# Minibinder edits against an Acetobacteraceae PepSY domain-containing protein

The target was a PepSY domain-containing protein from Acetobacteraceae.

Target sequence: MSFHRSLLAAALLLPGLAFAQPAAPHSADRPPTEAERTRLEQALRDQGYRDWGRIALDRGIWEVDDAMDRQGARRDLRITPDELRIVATDLDDRLANTEETARIEASLRRLGYREFGRIRLDDGLWNVDGAVAADGQRYELTLERETLRVLYREQEG

Starting binder: MKILDVMFYADEENNRYMLAILYEDDNGEEDFLFIYYQNGELYYRFVSEDEATEVESEDEEEVRKLSIKYGKKYLKEILENQ

A model of the two together, with the target as the first chain:
Amino acid sequence: MSFHRSLLAAALLLPGLAFAQPAAPHSADRPPTEAERTRLEQALRDQGYRDWGRIALDRGIWEVDDAMDRQGARRDLRITPDELRIVATDLDDRLANTEETARIEASLRRLGYREFGRIRLDDGLWNVDGAVAADGQRYELTLERETLRVLYREQEG
Amino acid sequence: MKILDVMFYADEENNRYMLAILYEDDNGEEDFLFIYYQNGELYYRFVSEDEATEVESEDEEEVRKLSIKYGKKYLKEILENQ
Repeated sequence: MSFHRSLLAAALLLPGLAFAQPAAPHSADRPPTEAERTRLEQALRDQGYRDWGRIALDRGIWEVDDAMDRQGARRDLRITPDELRIVATDLDDRLANTEETARIEASLRRLGYREFGRIRLDDGLWNVDGAVAADGQRYELTLERETLRVLYREQEG
Repeated sequence: MKILDVMFYADEENNRYMLAILYEDDNGEEDFLFIYYQNGELYYRFVSEDEATEVESEDEEEVRKLSIKYGKKYLKEILENQ
């Protein structure tokens, strides 16, 4: 059948809990697999970082806490899953102001989205809840801060 | 100026209204014109500017016409009383 990823859920022994619970703020993130960690840690070293704390995947973006660069400065990083490109280093959390909302909504409407829920900065990246795509489905979107490029989307549910 | 999109917001945090006009300039570049109404005054701001500029120039009538055309209910009454 189509859900070979459920082997992972069966091995974890928590499939019913994943289906029964509404999303908690941090229930969606997960640690890296060994292979993911190896690739990500090598990419971090290649980019000059040493010593880091927690690594987690959340909404399609790697989160790396307290990464230390060669000058000794600490940074929380956000990194794309495939290219392993750092897309945020100075993270803030807040609602979009009205100008930012206008820019983001106009950009997303040109991509075919309509109806938007909350728009906020979430650790330096735009998070857009409840964006309704042309297919009629609702998505949570993650956008690069300056370019508004969609970095990740996930159907809500 | 070619108008691509128009949006209207109540900016409650700053106690003002905002009309957002996405337009294409003569070079084909997209930009925003933000028109604010606050405390009986009208401002405007282009994306590349750091602060809003009050309308005091020969362009005042054009901004007023855009505000009426697109900001209808909330801005039109205010501008016609000035």

All structures and binding effects described here were computed predictions rather than measurements.

## Trial 1: Asp11Asn and Tyr36Gln

Together, Asp11Asn and Tyr36Gln greatly reduced predicted binding relative to the starting design, which remained the reference (the best design so far). Asp11, on the binder's first strand, and Tyr36, on its third, had packed against and hydrogen-bonded to target Thr98 and Glu99, respectively. The variant could not be placed reliably on the target. Losing the charge or the aromatic ring may have loosened this end of the interface, but the two effects were not separated.

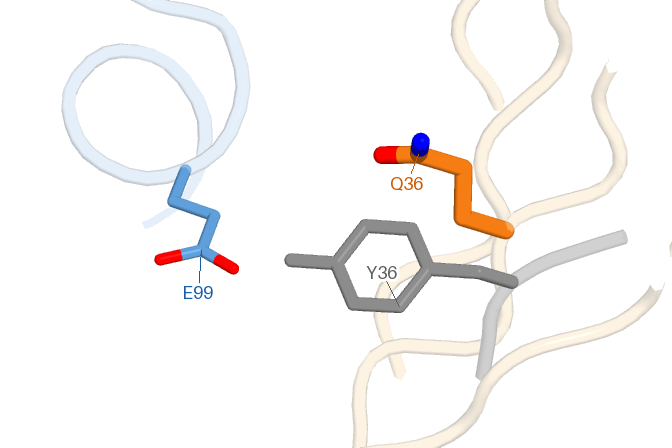
Tyr36Gln is shown beside target Glu99, with the old side chain in gray, the new one in orange and the target residue in blue. Here and below, any dashes link polar atoms that lie close in one sampled model; the discussion ignores those that don't recur across predictions.

## Trial 2: Asp5Asn

Asp5Asn was predicted to be very harmful and was discarded. Asp5, on the first strand, had formed a salt bridge with target Arg109, and without it the binder had no dependable pose. Asparagine is similar in size to aspartate but neutral, so the charge was probably what mattered.

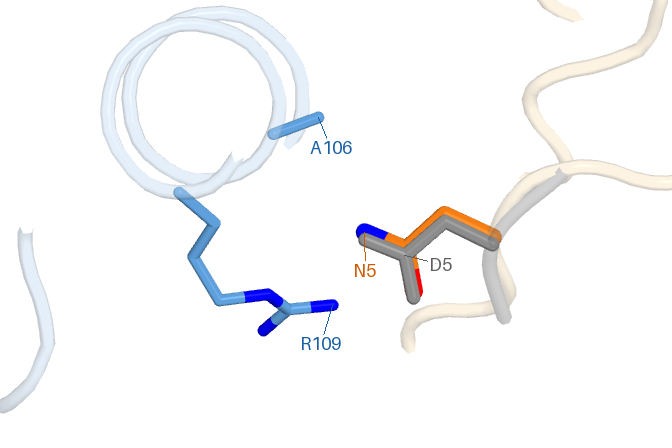
Asp5Asn is shown near target Ala106 and Arg109, with the variant laid onto the earlier pose.

## Trial 3: Phe46Val and Ala52Gly

Predicted binding improved with Phe46Val and Ala52Gly, and this variant became the reference. Position 46, on the fourth strand, made no lasting target contact before or after, while Gly52, in a loop, came to graze target Arg103. The pose shifted: binder Phe32 gained packing against target Ala106, and the backbone of binder Glu49 and Asp50 hydrogen-bonded to Arg103. A smaller strand residue or a more flexible loop may have allowed this arrangement, although neither edit could be credited alone.

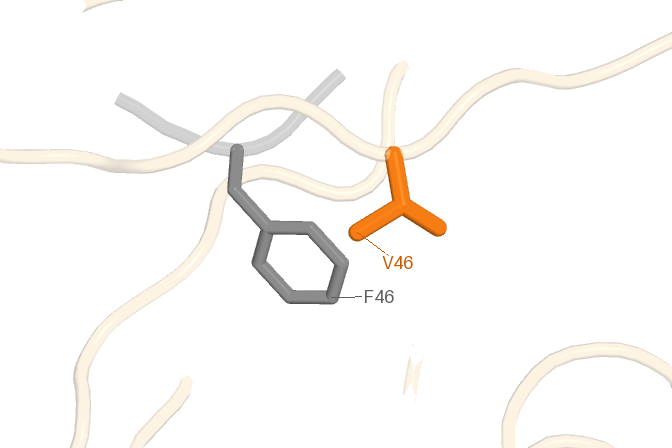
Phe46Val is shown with the old binder laid onto the new pose and no target residue close enough to draw.

## Trial 4: Ser57Pro

Ser57Pro was predicted to be harmless but offered no clear gain, so the reference stood. Neither residue at this loop position held a contact with the target. Proline restricts the backbone, a constraint this loop apparently tolerated.

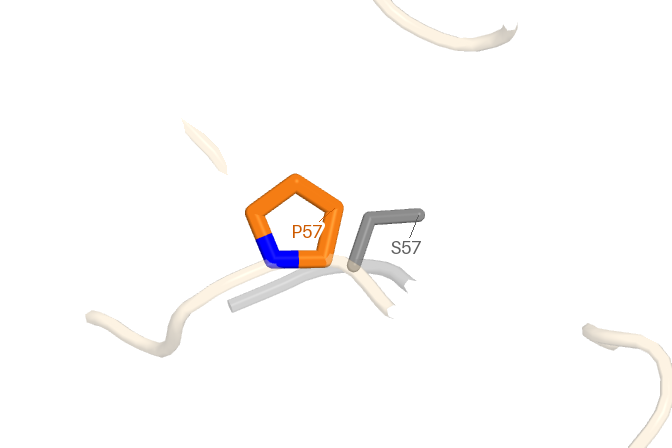
Ser57Pro is shown with no target residue close enough to draw.

## Trial 5: Tyr43Ser

With Tyr43Ser, predicted binding was essentially unchanged, and the edit was not kept. This fourth-strand position had no persistent target contact in either form, which probably explained why its large ring was dispensable.

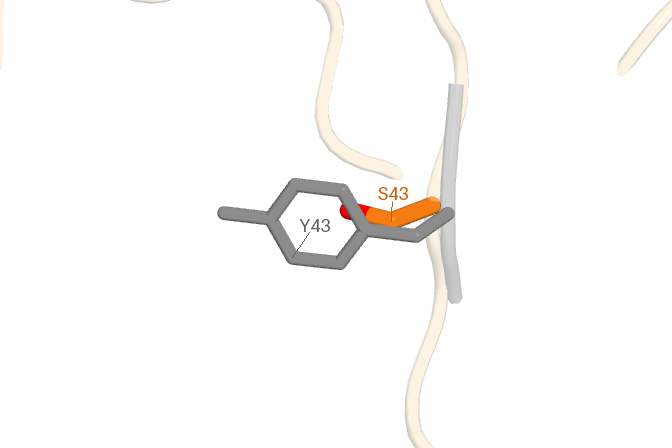
Tyr43Ser is shown without target residues, as none lay near enough.

## Trial 6: Asp50Leu

Asp50Leu reduced predicted binding and was dropped. The backbone of loop residue Asp50 had hydrogen-bonded to target Arg103, whereas Leu50 made no stable contact. The pose moved, and binder Phe32 lost its packing against target Ala106. Hydrogen bonding between binder Asp11 and target Thr98, and a salt bridge between binder Arg16 and target Glu99, did not compensate. Because leucine has the same backbone groups, its effect was probably indirect, perhaps through a change in how the loop sat.

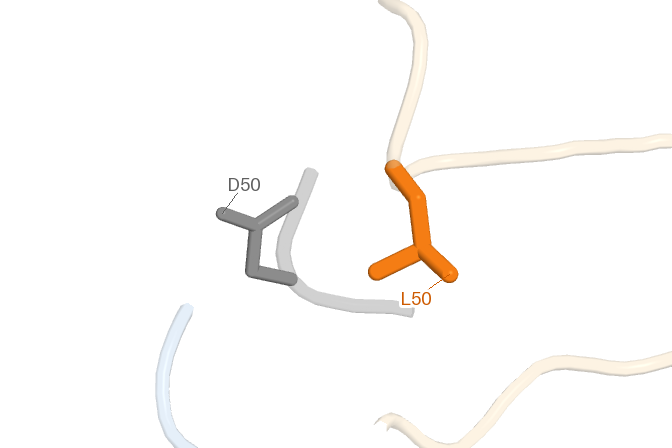
Asp50Leu is shown with the old binder laid onto the new pose and no target residue in drawing range.

## Trial 7: Leu22Lys and Glu30Gln

The combination of Leu22Lys and Glu30Gln sharply reduced predicted binding, leaving the reference in place. Leu22, on the second strand, had lightly touched target Ala106 and Arg110, and Glu30, on the third, had formed a salt bridge with Arg110. No trustworthy pose emerged for the variant. Both edits made the binder more positive near an arginine, a plausible cause that could not be assigned to either one.

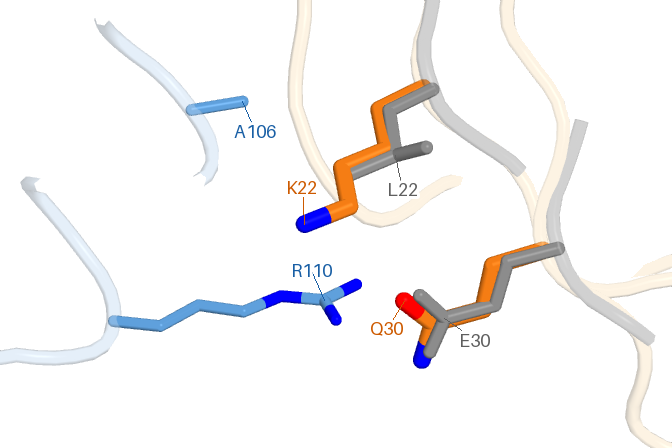
Leu22Lys and Glu30Gln are shown near target Ala106 and Arg110, with the variant laid onto the earlier pose.

## Trial 8: Tyr9Phe and Met18Leu

Tyr9Phe with Met18Leu was predicted to be harmful, and neither edit was retained. On the first strand, Phe9 preserved the tyrosine's packing against target Thr98, Thr101 and Ala102 but lacked the hydroxyl that had hydrogen-bonded to Glu105. On the second, Leu18 packed against Thr98 and Glu99 as methionine had. The missing hydrogen bond was the most visible explanation, though a poorer fit of the branched leucine could not be excluded.

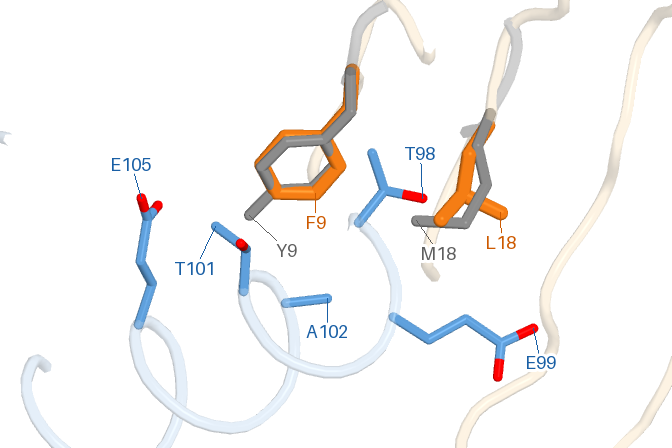
Tyr9Phe and Met18Leu are shown with target Thr98, Glu99, Thr101, Ala102 and Glu105.

## Trial 9: Leu22Ala

Predicted binding was reduced by Leu22Ala, so leucine stayed. Alanine gave up the light contact with target Ala106 and Arg110, and binder Phe32 stopped packing against target Ala102. A backbone hydrogen bond appeared between binder Ala10 and target Ser6 without offsetting the loss. Leucine's nonpolar bulk may have supported the surrounding interface more than its slight direct contact suggested.

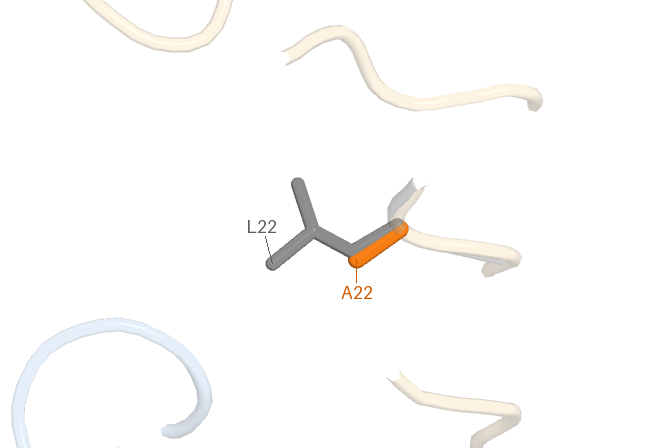
Leu22Ala is shown with the old binder laid onto the new pose and no target residue near enough to include.

## Trial 10: Tyr9Trp

Tyr9Trp caused a large reduction in predicted binding and was set aside. Tyr9 had lain against target Thr98, Thr101 and Ala102 while hydrogen-bonding to Glu105, but the tryptophan variant's placement was uncertain. The larger ring may have fitted this helical surface poorly, and, like phenylalanine, it had no hydroxyl to offer Glu105.

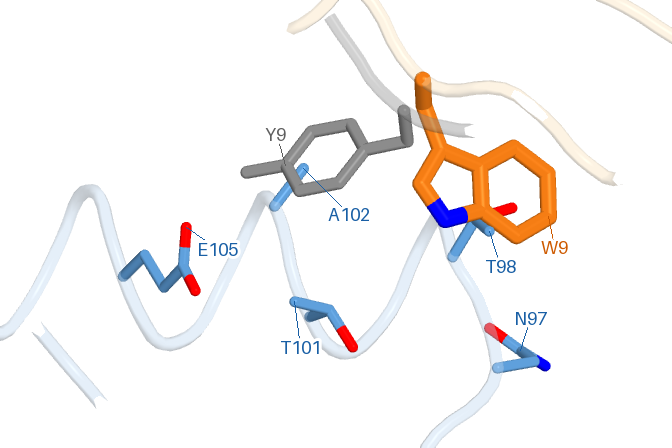
Tyr9Trp is shown near target Asn97, Thr98, Thr101, Ala102 and Glu105, with the variant laid onto the earlier pose.

## Trial 11: Ala10His and Met18Tyr

Ala10His and Met18Tyr were jointly predicted to be very harmful and were not carried forward. Ala10, on the first strand, had only brushed target Thr98, while Met18 had packed against Thr98 and Glu99. The variant yielded no reliable complex. Either ring could have crowded this region or disturbed the binder's sheet.

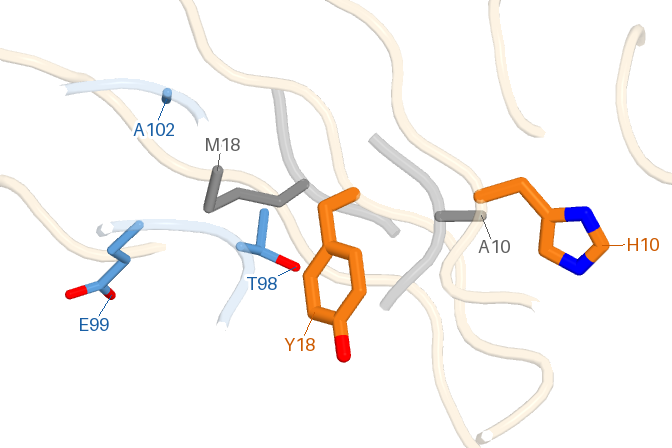
Met18Tyr and Ala10His are shown with target Thr98, Glu99 and Ala102.

## Trial 12: Asp11His and Glu30Val

With Asp11His and Glu30Val, predicted binding fell steeply, and the reference was retained. Asp11 had packed against target Thr98, and Glu30 had paired with the charge of Arg110. The new complex was too uncertain to interpret. The result echoed trials 1 and 7, in which these acidic residues were also replaced, but neither was ever edited alone.

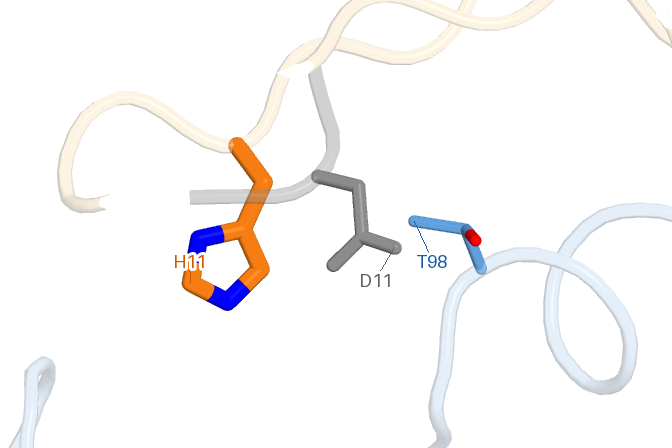
Asp11His is shown beside target Thr98, with the variant laid onto the earlier pose.

## Trial 13: Glu49Phe

Glu49Phe was predicted to be helpful and joined Phe46Val and Ala52Gly in a new reference. This loop position kept its backbone hydrogen bond to target Arg103 and exchanged a salt bridge with Arg110 for packing against Arg103, Ala106, Ser107 and Arg110. An aromatic ring can lie against small helix residues and the long side chains of arginines. That broader contact apparently outweighed the loss of both the salt bridge and binder Phe32's packing against Ala106.

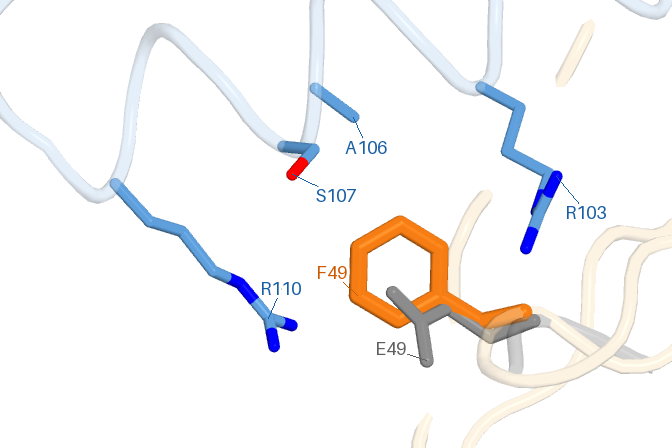
Glu49Phe is shown with target Arg103, Ala106, Ser107 and Arg110, with the old binder laid onto the new pose.

## Trial 14: Phe32Glu and Phe34Tyr

Predicted binding was greatly reduced by Phe32Glu and Phe34Tyr, and both were discarded. On the third strand, Phe32 had packed against target Ala102 and Arg103, and Phe34 against Glu99 and Ala102. No well-defined pose remained. Burying a charge or a hydroxyl near Ala102 was probably costly despite the nearby arginine, though the share of each edit was unknown.

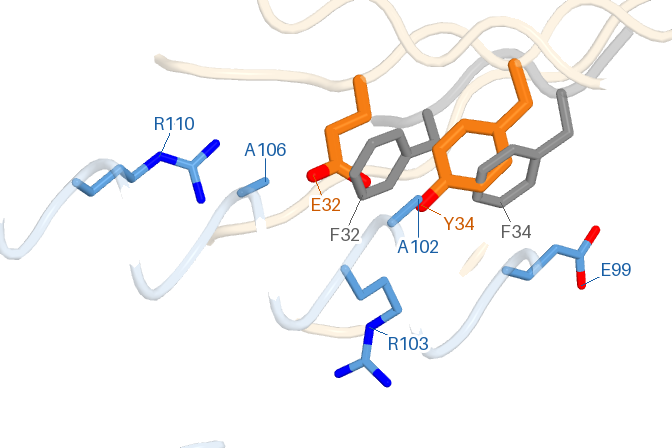
Phe32Glu and Phe34Tyr are shown with target Glu99, Ala102, Arg103, Ala106 and Arg110.

## Trial 15: Glu41Lys

Glu41Lys left predicted binding about the same and was not adopted. Neither side chain at this fourth-strand position engaged the target consistently, so the charge reversal probably lay too far from the interface to matter.

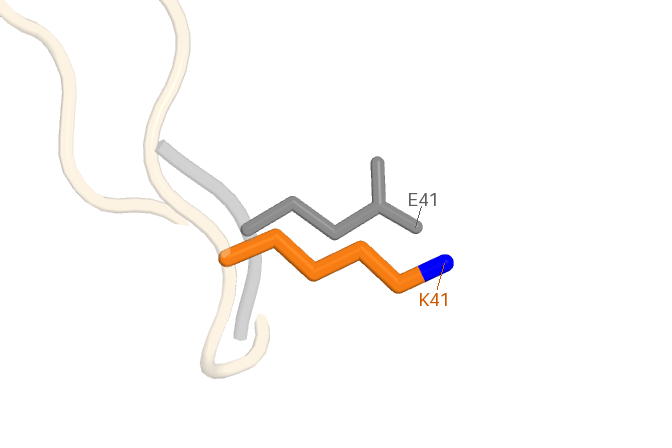
Glu41Lys is shown with no target residue close enough to draw.

## Trial 16: Glu51Thr and Ile68Glu

Glu51Thr with Ile68Glu was predicted to be harmless, and the reference did not change. Loop position 51 grazed target Arg103 with either side chain, while position 68, in the binder's helix, made no lasting target contact. A salt bridge formed between binder Arg16 and target Glu99 but brought no clear overall gain.

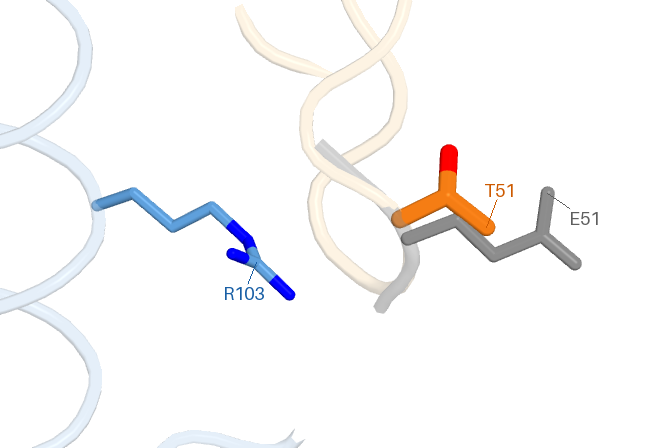
Glu51Thr is shown beside target Arg103.

## The final design and what the predictions favored

The best design was the variant from trial 13, carrying Phe46Val, Glu49Phe and Ala52Gly. Its predicted binding was greatly improved over the start, and its interface was modelled with confidence.

Final binder: MKILDVMFYADEENNRYMLAILYEDDNGEEDFLFIYYQNGELYYRVVSFDEGTEVESEDEEEVRKLSIKYGKKYLKEILENQ

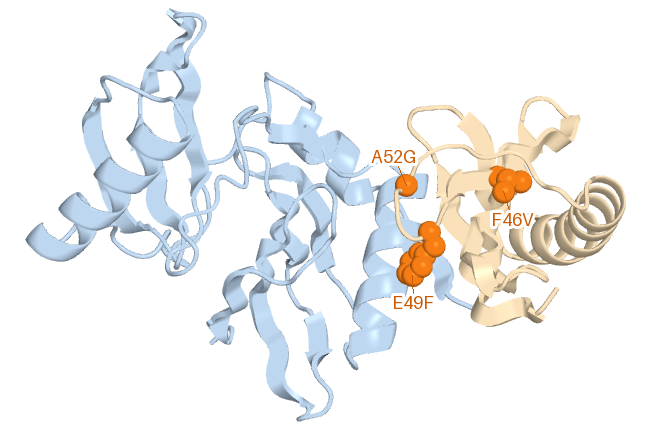
The final complex is shown with the target in pale blue, the binder in pale orange and the side chains that differ from the start as orange spheres.

The predictions favored a binder that covered the target's helical surface from Thr98 to Arg110 with a nonpolar center and matching polar groups around it. Binder Met7, Phe32 and Phe34 covered target Ala102, Met18 and Asp11 lay against Thr98, and Leu22 fared better than alanine. Tyrosine suited position 9, combining packing with a hydrogen bond to Glu105. Acidic binder residues Asp5 and Glu30 met target Arg109 and Arg110, while binder Tyr36 and Arg45 engaged Glu99. In the loop, an aromatic ring was preferred to glutamate at position 49, where it packed between Arg103 and Arg110 and, with Asp50, offered backbone hydrogen bonding to Arg103.

The clearest changes to avoid, each tested alone, were neutralizing Asp5, enlarging Tyr9 to tryptophan, trimming Leu22 to alanine and replacing Asp50 with leucine. Paired edits also argued, less specifically, against adding rings near target Thr98, placing polar groups over Ala102 or making the binder more positive near Arg110. Binder positions 41, 43, 51, 57 and 68 tolerated the substitutions tried, with no clear predicted benefit.